Biochemist: The target is a VbhA antitoxin domain-containing protein from Pseudomonadaceae.

Target sequence: MTGTQVRQQLLEAEARTWLRKGYTSPERIEELREFIGKKRGSAAVEQLVEEMRRQWGRRRDWLTPGGDGA

Starting antibody Fv, with heavy (HC) and light (LC) chains each numbered sequentially: VH: EVKLEESGGGLVQPGGSMKLSCVASGITFSDSSMSWVRQSPEKGLEWVAEILKKSMGYATHYAASVKGRFTISRDDSKSSVYLQMNNLRPEDTGIYYCTTDSKLSGAMEYWGQGTSLTVSS VL: DIVLTQSPASLAVSLGQRATISCRASESASGNIFLEMNWFQQRPGQPPKLLIYAVSSLESGVPARFSGSGSGTDFSLNIHPMEEDDTAMYFCQQDRDDVWTFGGGTKLEIK

In silico complex, binder last:
């Protein structure tokens, strides 16, 4: 596994973590932008939000239903 | 390339049963979610059911109009998804498509040619 | 559940002109900024073909004369310039809460 592959997997995992916490509303995303932007800069936050968008579209691959469909 | 081939459609009486099959190739089937979508002149395109991949526990979801009457299932060793349809009604008449999602976007990128079901007395 | 209402149901457009198809969701997607609208083209005798995903992203191989836009409850598909091969049915679709919902379809023809 290459260093680029490891970085992408970590980005995907981080995006999924925020989505599991319910970070999908405009208000919650603005909170995330402020928090991540202060720590890692604007480029990093936009990369994370864009990955969250991709992971939301693919949620059938990873997002466990909240106890309903079990 | 990706191919989805449906079969099993035909003419059936109201109250009858029918089982549709769809065979996939060109994808890693055990890592793919599958859906059935039907189409009629009266109602257009209507999603019917989905079954998620093995790592998602083969979870299933159904449209309200078919819940309790239709059962989606899969056999990963045959790269196949099935739709068991019971207690059929005239409004179930249509073309039934097998679909699977893009690994890039999650959208319904791949569609079969469809199999025709007619429910008529 | 979500209802997607397309308008118009039928549209005739002269070659080279602009065709615009609207899709309205019964509930806003603004509570989730990642909820997206997809568009499909269906030519006679063929299965639906994905044109646009994520509101405005063109699927591979789709001509640039197709474009998508919108937010909240109001979305549109734009075709400019209209070509003969664009005669088809067009459907919008949204994926929300483990349910896929399609619009009722718009028949597009050459005038």
């Amino acid at each position: 596994m290459t260093g680029t592959q490891v970085r992408q997997q970590l980005l995907e995992a981080e995006a999924r973590t925020w989505l599991r916490k319910g970070y999908t509303s405009p208000e919650r995303i603005e909170e995330l932008r402020e928090f991540i932007g202060k720590k890692r800069g604007s480029a990093a936050v936009e990369q994370l939000v864009e990955e969250m968008r991709r992971q939301w579209g693919r949620r059938r691959d990873w997002l466990t239903p909240g106890g309903d469909g079990a | 390339e990706v191919k989805l081939e449906e079969s099993g459609g035909g003419l059936v009486q109201p109250g009858g049963s029918m089982k549709l099959s769809c065979v996939a190739s060109g994808i890693t089937f055990s890592d793919s979610s599958m859906s059935w979508v039907r189409q009629s002149p009266e109602k257009g395109l209507e999603w019917v059911a989905e079954i998620l991949k093995k790592s998602m526990g083969y979870a299933t979801h159904y449209a309200a109009s078919v819940k309790g009457r239709f059962t989606i299932s899969r056999d990963d060793s045959k790269s196949s998804v099935y739709l068991q349809m019971n207690n059929l009604r005239p409004e179930d008449t249509g073309i039934y498509y097998c679909t699977t999602d893009s690994k890039l976007s999650g959208a319904m990128e791949y569609w079969g040619q469809g199999t025709s079901l007619t429910v008529s007395s | 559940d979500i209802v997607l209402t397309q308008s118009p149901a039928s549209l005739a457009v002269s070659l080279g002109q602009r065709a615009t198809i609207s899709c309205r969701a019964s509930e806003s997607a603004s509570g989730n900024i990642f909820l997206e609208m997809n568009w499909f083209q269906q030519r006679p005798g063929q299965p639906p073909k994905l044109l646009i995903y994520a509101v405005s992203s063109l699927e591979s191989g789709v001509p640039a004369r197709f474009s998508g836009s919108g937010s909240g409850t109001d979305f549109s598909l734009n075709i400019h310039p209209m070509e003969e091969d664009d005669t088809a049915m067009y459907f919008c679709q949204q994926d929300r809460d483990d349910v896929w919902t399609f619009g009722g379809g718009t028949k597009l023809e050459i005038k």

Structural biologist: All structures and outcomes here are computed predictions, untested by experiment.

Biochemist: The first candidate combines HC K53S, HC G106A, LC I33T and LC R96N. How do they affect affinity?

Structural biologist: Predicted affinity falls sharply, so the starting design stays. Originally, HC K53 forms a salt bridge with target D61, and LC I33 rests against target P26 and I29, while HC G106 and LC R96 only graze the target. Losing a charge pair and a hydrophobic contact could be costly, but the candidate has no reliable pose, and I can't single out a swap.

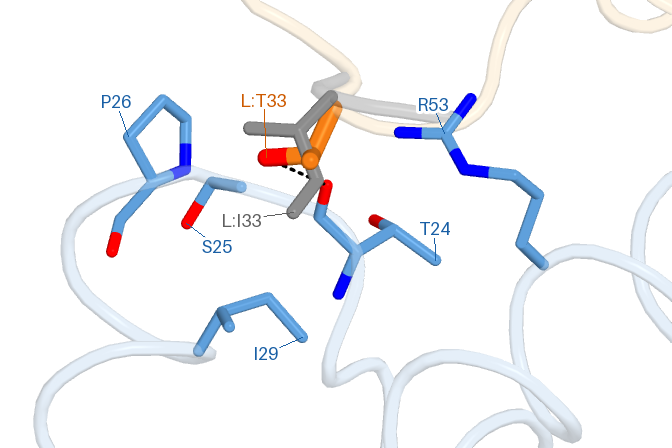
LC I33T near target T24, P26, I29 and R53, with the old side chain gray, the new one orange and target residues blue. Here and below, any dashes link polar atoms that lie close in one sampled model; the text counts only contacts that most of the models share.

Biochemist: Do HC K103D, HC L104Y, LC S30G and LC I33R together improve binding?

Structural biologist: No, predicted binding is worse, and they are dropped. HC K103D removes a salt bridge to target D61. LC I33R trades a snug fit against target P26 and I29 for glancing contacts, and neighboring LC N32 loses its packing. HC Y104 gains contact with target R54, while LC S30G gives up only a faint touch. The two charge changes are plausible culprits, though neither is isolated.

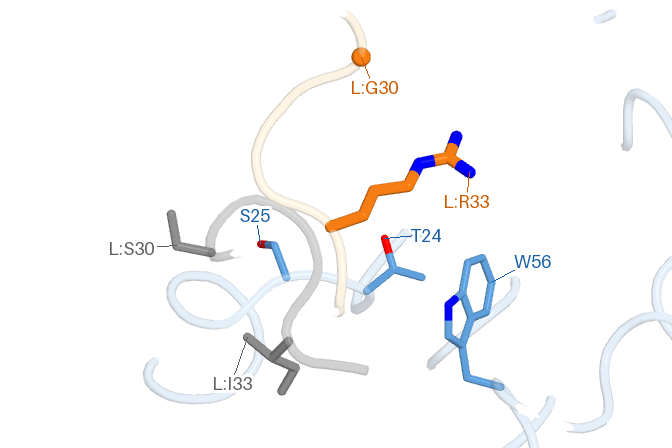
LC I33R and LC S30G with target T24, S25 and W56, the old binder overlaid on the new pose.

Biochemist: Is LC E36Q beneficial, detrimental or neutral?

Structural biologist: Beneficial in the prediction, and it becomes the best design so far. The glutamate in this first light-chain loop only brushes target R53, whereas glutamine hydrogen bonds to that residue's backbone. The likely reason is that an amide can donate a hydrogen bond to a carbonyl, which a charged carboxylate cannot.

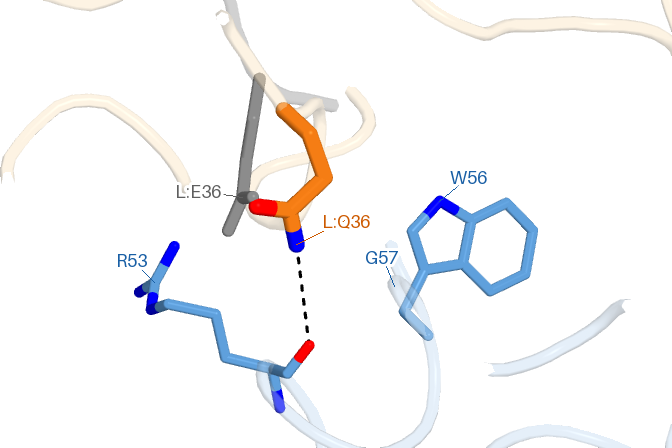
LC E36Q beside target R53, W56 and G57.

Biochemist: With that carried forward, is HC S105G a neutral change?

Structural biologist: No, it's predicted to be detrimental, so serine stays. Either residue just skims target G57 and R58, but nearby HC K103 loses its bonds to target R58 and D61. A new salt bridge from LC D98 to target R59 apparently doesn't compensate. Glycine may loosen this third heavy-chain loop.

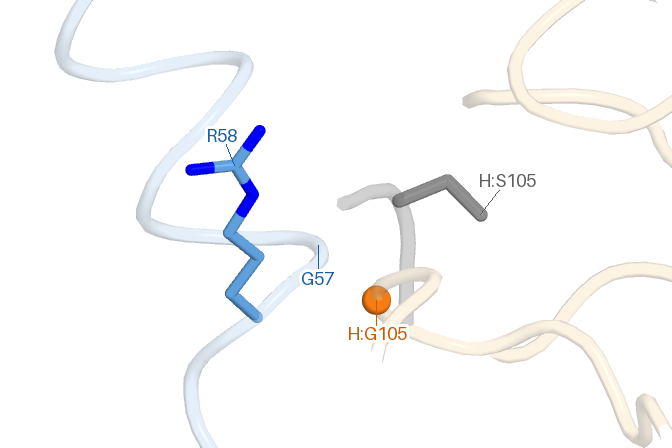
HC S105G beside target G57 and R58.

Biochemist: What does HC L104G, next door, do to affinity?

Structural biologist: It has no discernible effect on predicted affinity and isn't kept. Leucine makes only marginal contact with target R58, so there is little to lose directly. HC K103 again loses its bonds, but this time the backbone of LC R96 gains hydrogen bonds to target W56 and R59, which may balance things.

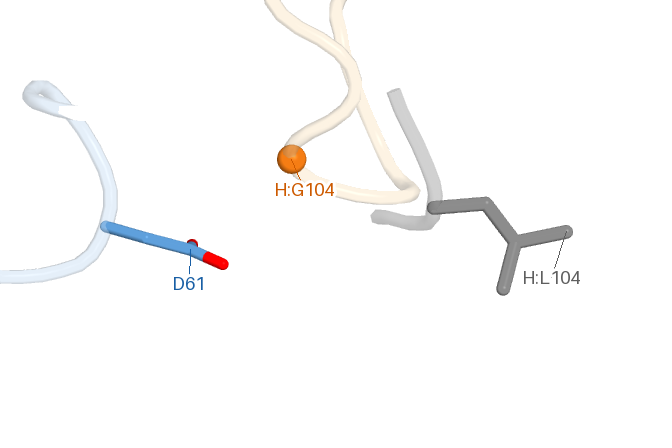
HC L104G near target D61, with the old binder overlaid on the new pose.

Biochemist: Does LC F34Y make it bind better?

Structural biologist: No, predicted binding is far worse, so phenylalanine stays. Its ring sits in a largely hydrophobic pocket formed by target L19, T24, I29, V49, M52, R53 and W56. Tyrosine hydrogen bonds to target R33 but packs only against V49 and R53, and LC I33 loses some of its hold too. The pocket probably can't accommodate the extra hydroxyl without displacing the ring.

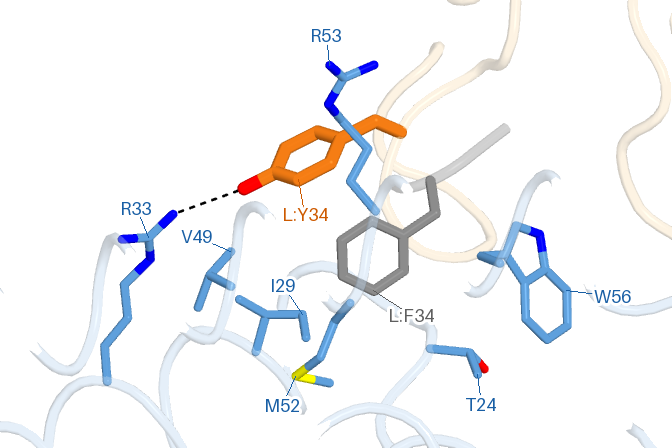
LC F34Y among target I29, R33, V49, M52, R53 and W56.

Biochemist: How would you label HC L52F, HC L104Y, HC S105H and LC F34W together?

Structural biologist: Strongly detrimental in the prediction, and none is adopted. HC F52 lies against target R60 as leucine does, and HC Y104 and HC H105 turn light touches into hydrogen bonds with target R54 and R58. But LC W34 lacks phenylalanine's contacts with target L19, T24 and V49, and its neighbors lose contacts too. Given the tyrosine result, I suspect the larger ring fits poorly, though the combination can't prove it.

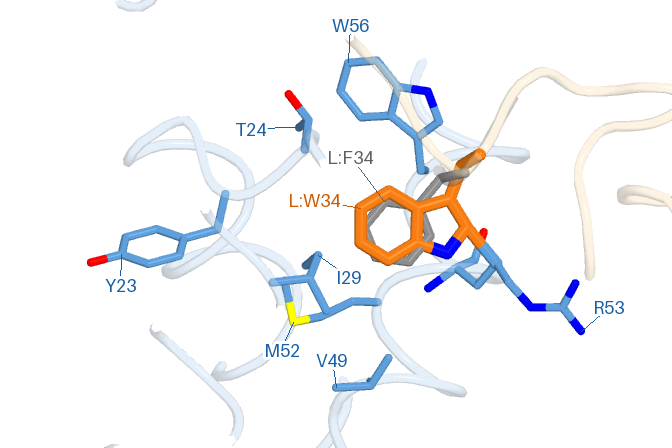
LC F34W among target T24, I29, V49, M52, R53 and W56.

Biochemist: Is the combination of HC S33L, HC M56R, HC L104Y and HC S105H neutral?

Structural biologist: No, it's predicted to be beneficial, and all four enter the best design so far. HC L33 packs against target R60, which serine hardly reaches. At HC 56, methionine lies along target D61 to T64; arginine still packs on D61 and W62 and adds hydrogen bonds to the backbone of R60 and L63. HC Y104 and HC H105 both settle against target R54, the tyrosine also hydrogen bonding to it. These gains seem to outweigh the lost salt bridge between HC K53 and target D61, but the credit is shared.

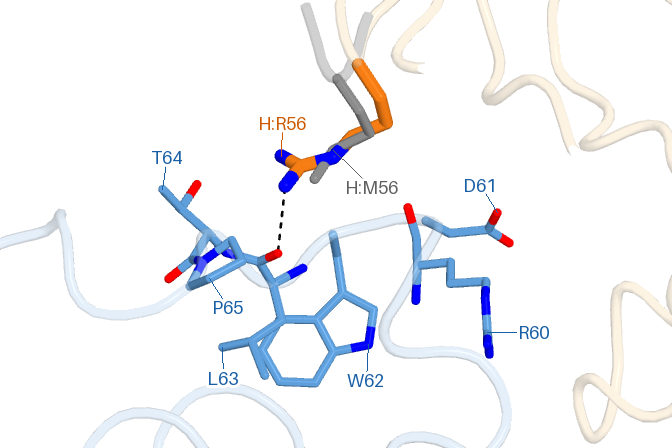
HC M56R alongside target R60, D61, W62, L63 and T64.

Biochemist: What is the effect of LC I33V on affinity?

Structural biologist: Predicted affinity is about the same, and isoleucine stays. Valine loses a backbone hydrogen bond to target R53 but keeps the one to T24, along with the packing on P26 and I29. A slightly smaller branched hydrophobic residue seems sufficient here.

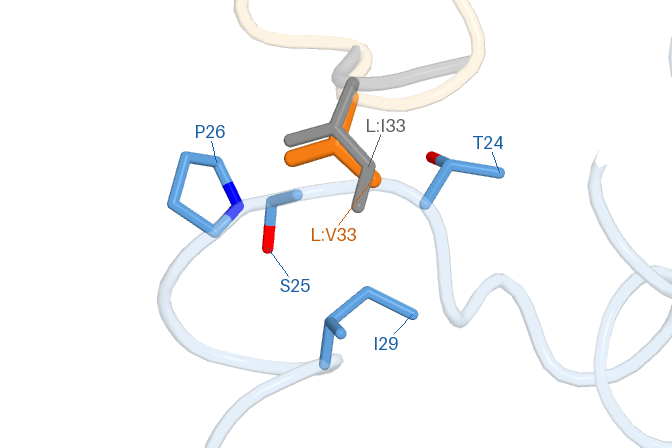
LC I33V beside target T24, P26 and I29.

Biochemist: Does LC G31T strengthen binding?

Structural biologist: No, predicted binding stays about level, so it isn't taken up. Glycine makes a backbone hydrogen bond with target S25, while threonine only brushes T24, S25 and P26. That bond apparently contributes little.

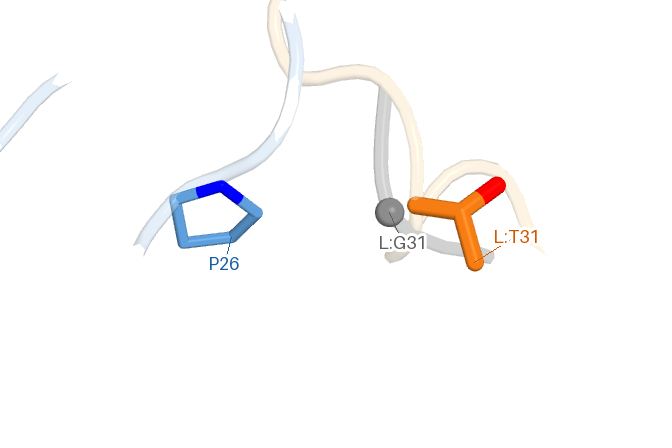
LC G31T near target P26.

Biochemist: Which label fits HC Y104G?

Structural biologist: Detrimental, as modelled, so tyrosine stays. Its packing and hydrogen bond with target R54 vanish. Glycine's backbone bonds to target R58 instead, while HC K103 loses its own bond there. Glycine is tolerated in place of the loosely engaged leucine, so the cost here suggests that tyrosine makes a real contribution in this design.

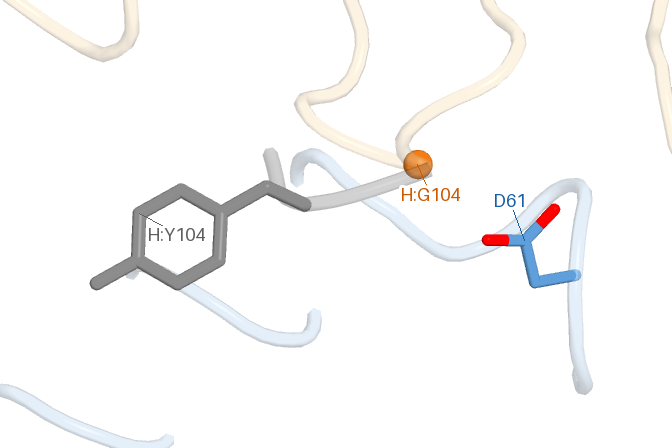
HC Y104G near target D61, with the old binder overlaid on the new pose.

Biochemist: Is LC D95Y neutral for binding?

Structural biologist: No, it's predicted to be detrimental and is set aside. This aspartate in the third light-chain loop forms salt bridges with both target R59 and R60. Tyrosine packs against them but offers no charge. Although HC D101 picks up a salt bridge to R60, and HC K53 regains its own to target D61, the arginine pair seems to prefer an acid at LC 95.

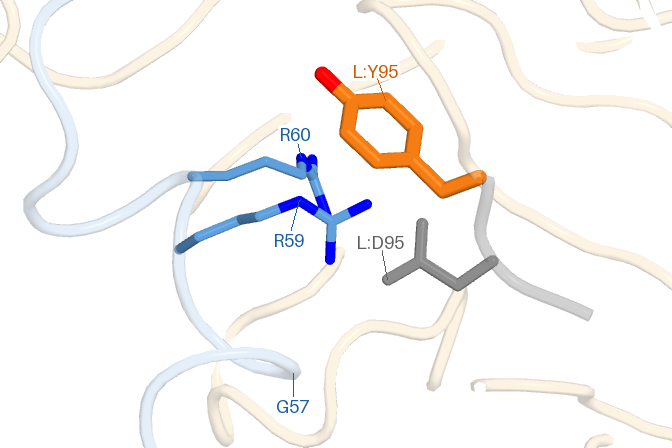
LC D95Y beside target G57, R59 and R60.

Biochemist: How does LC L35E affect affinity?

Structural biologist: Predicted affinity increases, making this the best design so far. Leucine has no consistent target contact, and glutamate only grazes target R53, so the contacts don't explain the gain. Longer-range attraction to this arginine-rich surface is one possibility.

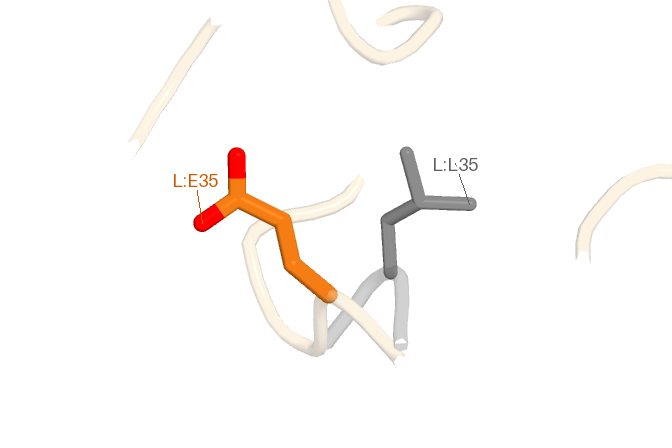
LC L35E, with no target residue close enough to be drawn.

Biochemist: On that background, does LC I33V improve binding?

Structural biologist: No, the prediction is again about unchanged, and isoleucine remains. Valine keeps the backbone hydrogen bonds to target T24 and R53, and packs on S25 and P26 rather than P26 and I29. The shared backbone bond to T24 and contact with P26 may matter more than the extra carbon.

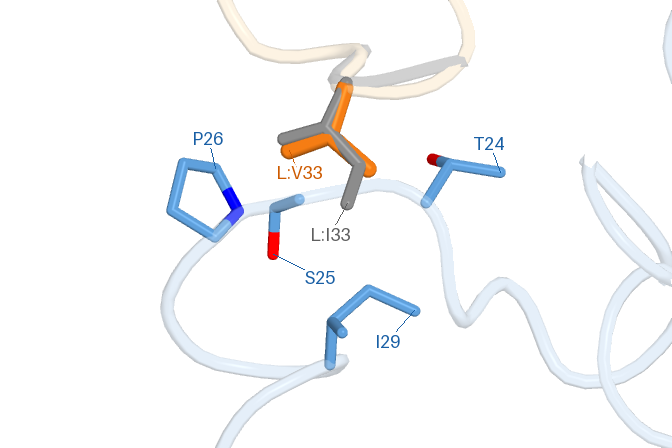
LC I33V beside target T24, S25, P26 and I29.

Biochemist: Is LC D98N beneficial, detrimental or neutral?

Structural biologist: Neutral in the prediction, so aspartate stays. Both residues sit at the fringe of target R59 and R60. Unlike LC D95, this acid has no salt bridge in the current design, which probably makes its charge dispensable.

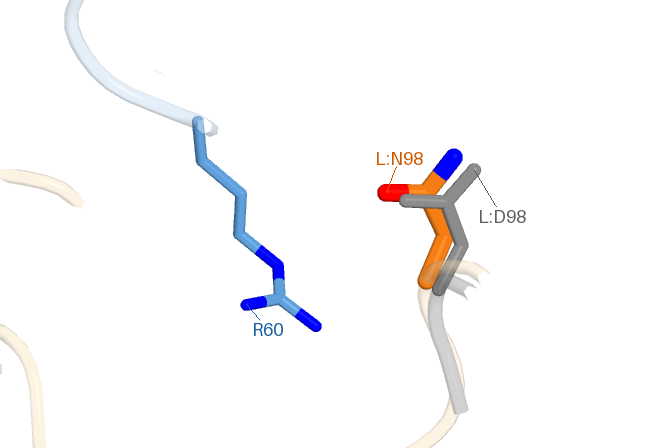
LC D98N near target R60.

Biochemist: Which design comes out best overall?

Structural biologist: The one carrying HC S33L, HC M56R, HC L104Y, HC S105H, LC L35E and LC E36Q. It has a confidently modelled interface and is predicted to bind far better than the starting design.

Its sequence is: VH: EVKLEESGGGLVQPGGSMKLSCVASGITFSDSLMSWVRQSPEKGLEWVAEILKKSRGYATHYAASVKGRFTISRDDSKSSVYLQMNNLRPEDTGIYYCTTDSKYHGAMEYWGQGTSLTVSS VL: DIVLTQSPASLAVSLGQRATISCRASESASGNIFEQMNWFQQRPGQPPKLLIYAVSSLESGVPARFSGSGSGTDFSLNIHPMEEDDTAMYFCQQDRDDVWTFGGGTKLEIK

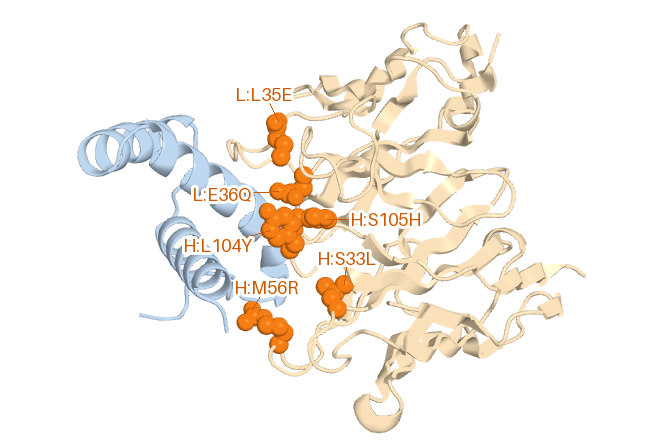
The whole final complex, with the target pale blue, the binder pale orange and side chains that differ from the start as orange spheres.

Biochemist: So what does this target want from a binder?

Structural biologist: The predictions favor phenylalanine at LC 34, filling the pocket between target L19, I29, V49, M52 and W56. Beside it they favor isoleucine or valine at LC 33, glutamine at LC 36 to bond with the target R53 backbone, and, for less clear reasons, glutamate at LC 35.

Around target R59 and R60 they favor an acid at LC 95, with HC E50 also pairing with R60 and HC L52 and LC W100 packing against it. HC K103 supplies the opposite charge for target D61, and tyrosine at HC 104 engages target R54. Leucine at HC 33, arginine at HC 56 and histidine at HC 105 are supported only as part of a group.

They argue against larger rings at LC 34, replacing the LC 95 acid with tyrosine, and putting glycine in place of HC Y104 or the original HC S105. Polar or charged residues at LC 33 are also suspect, though they appear only alongside other swaps.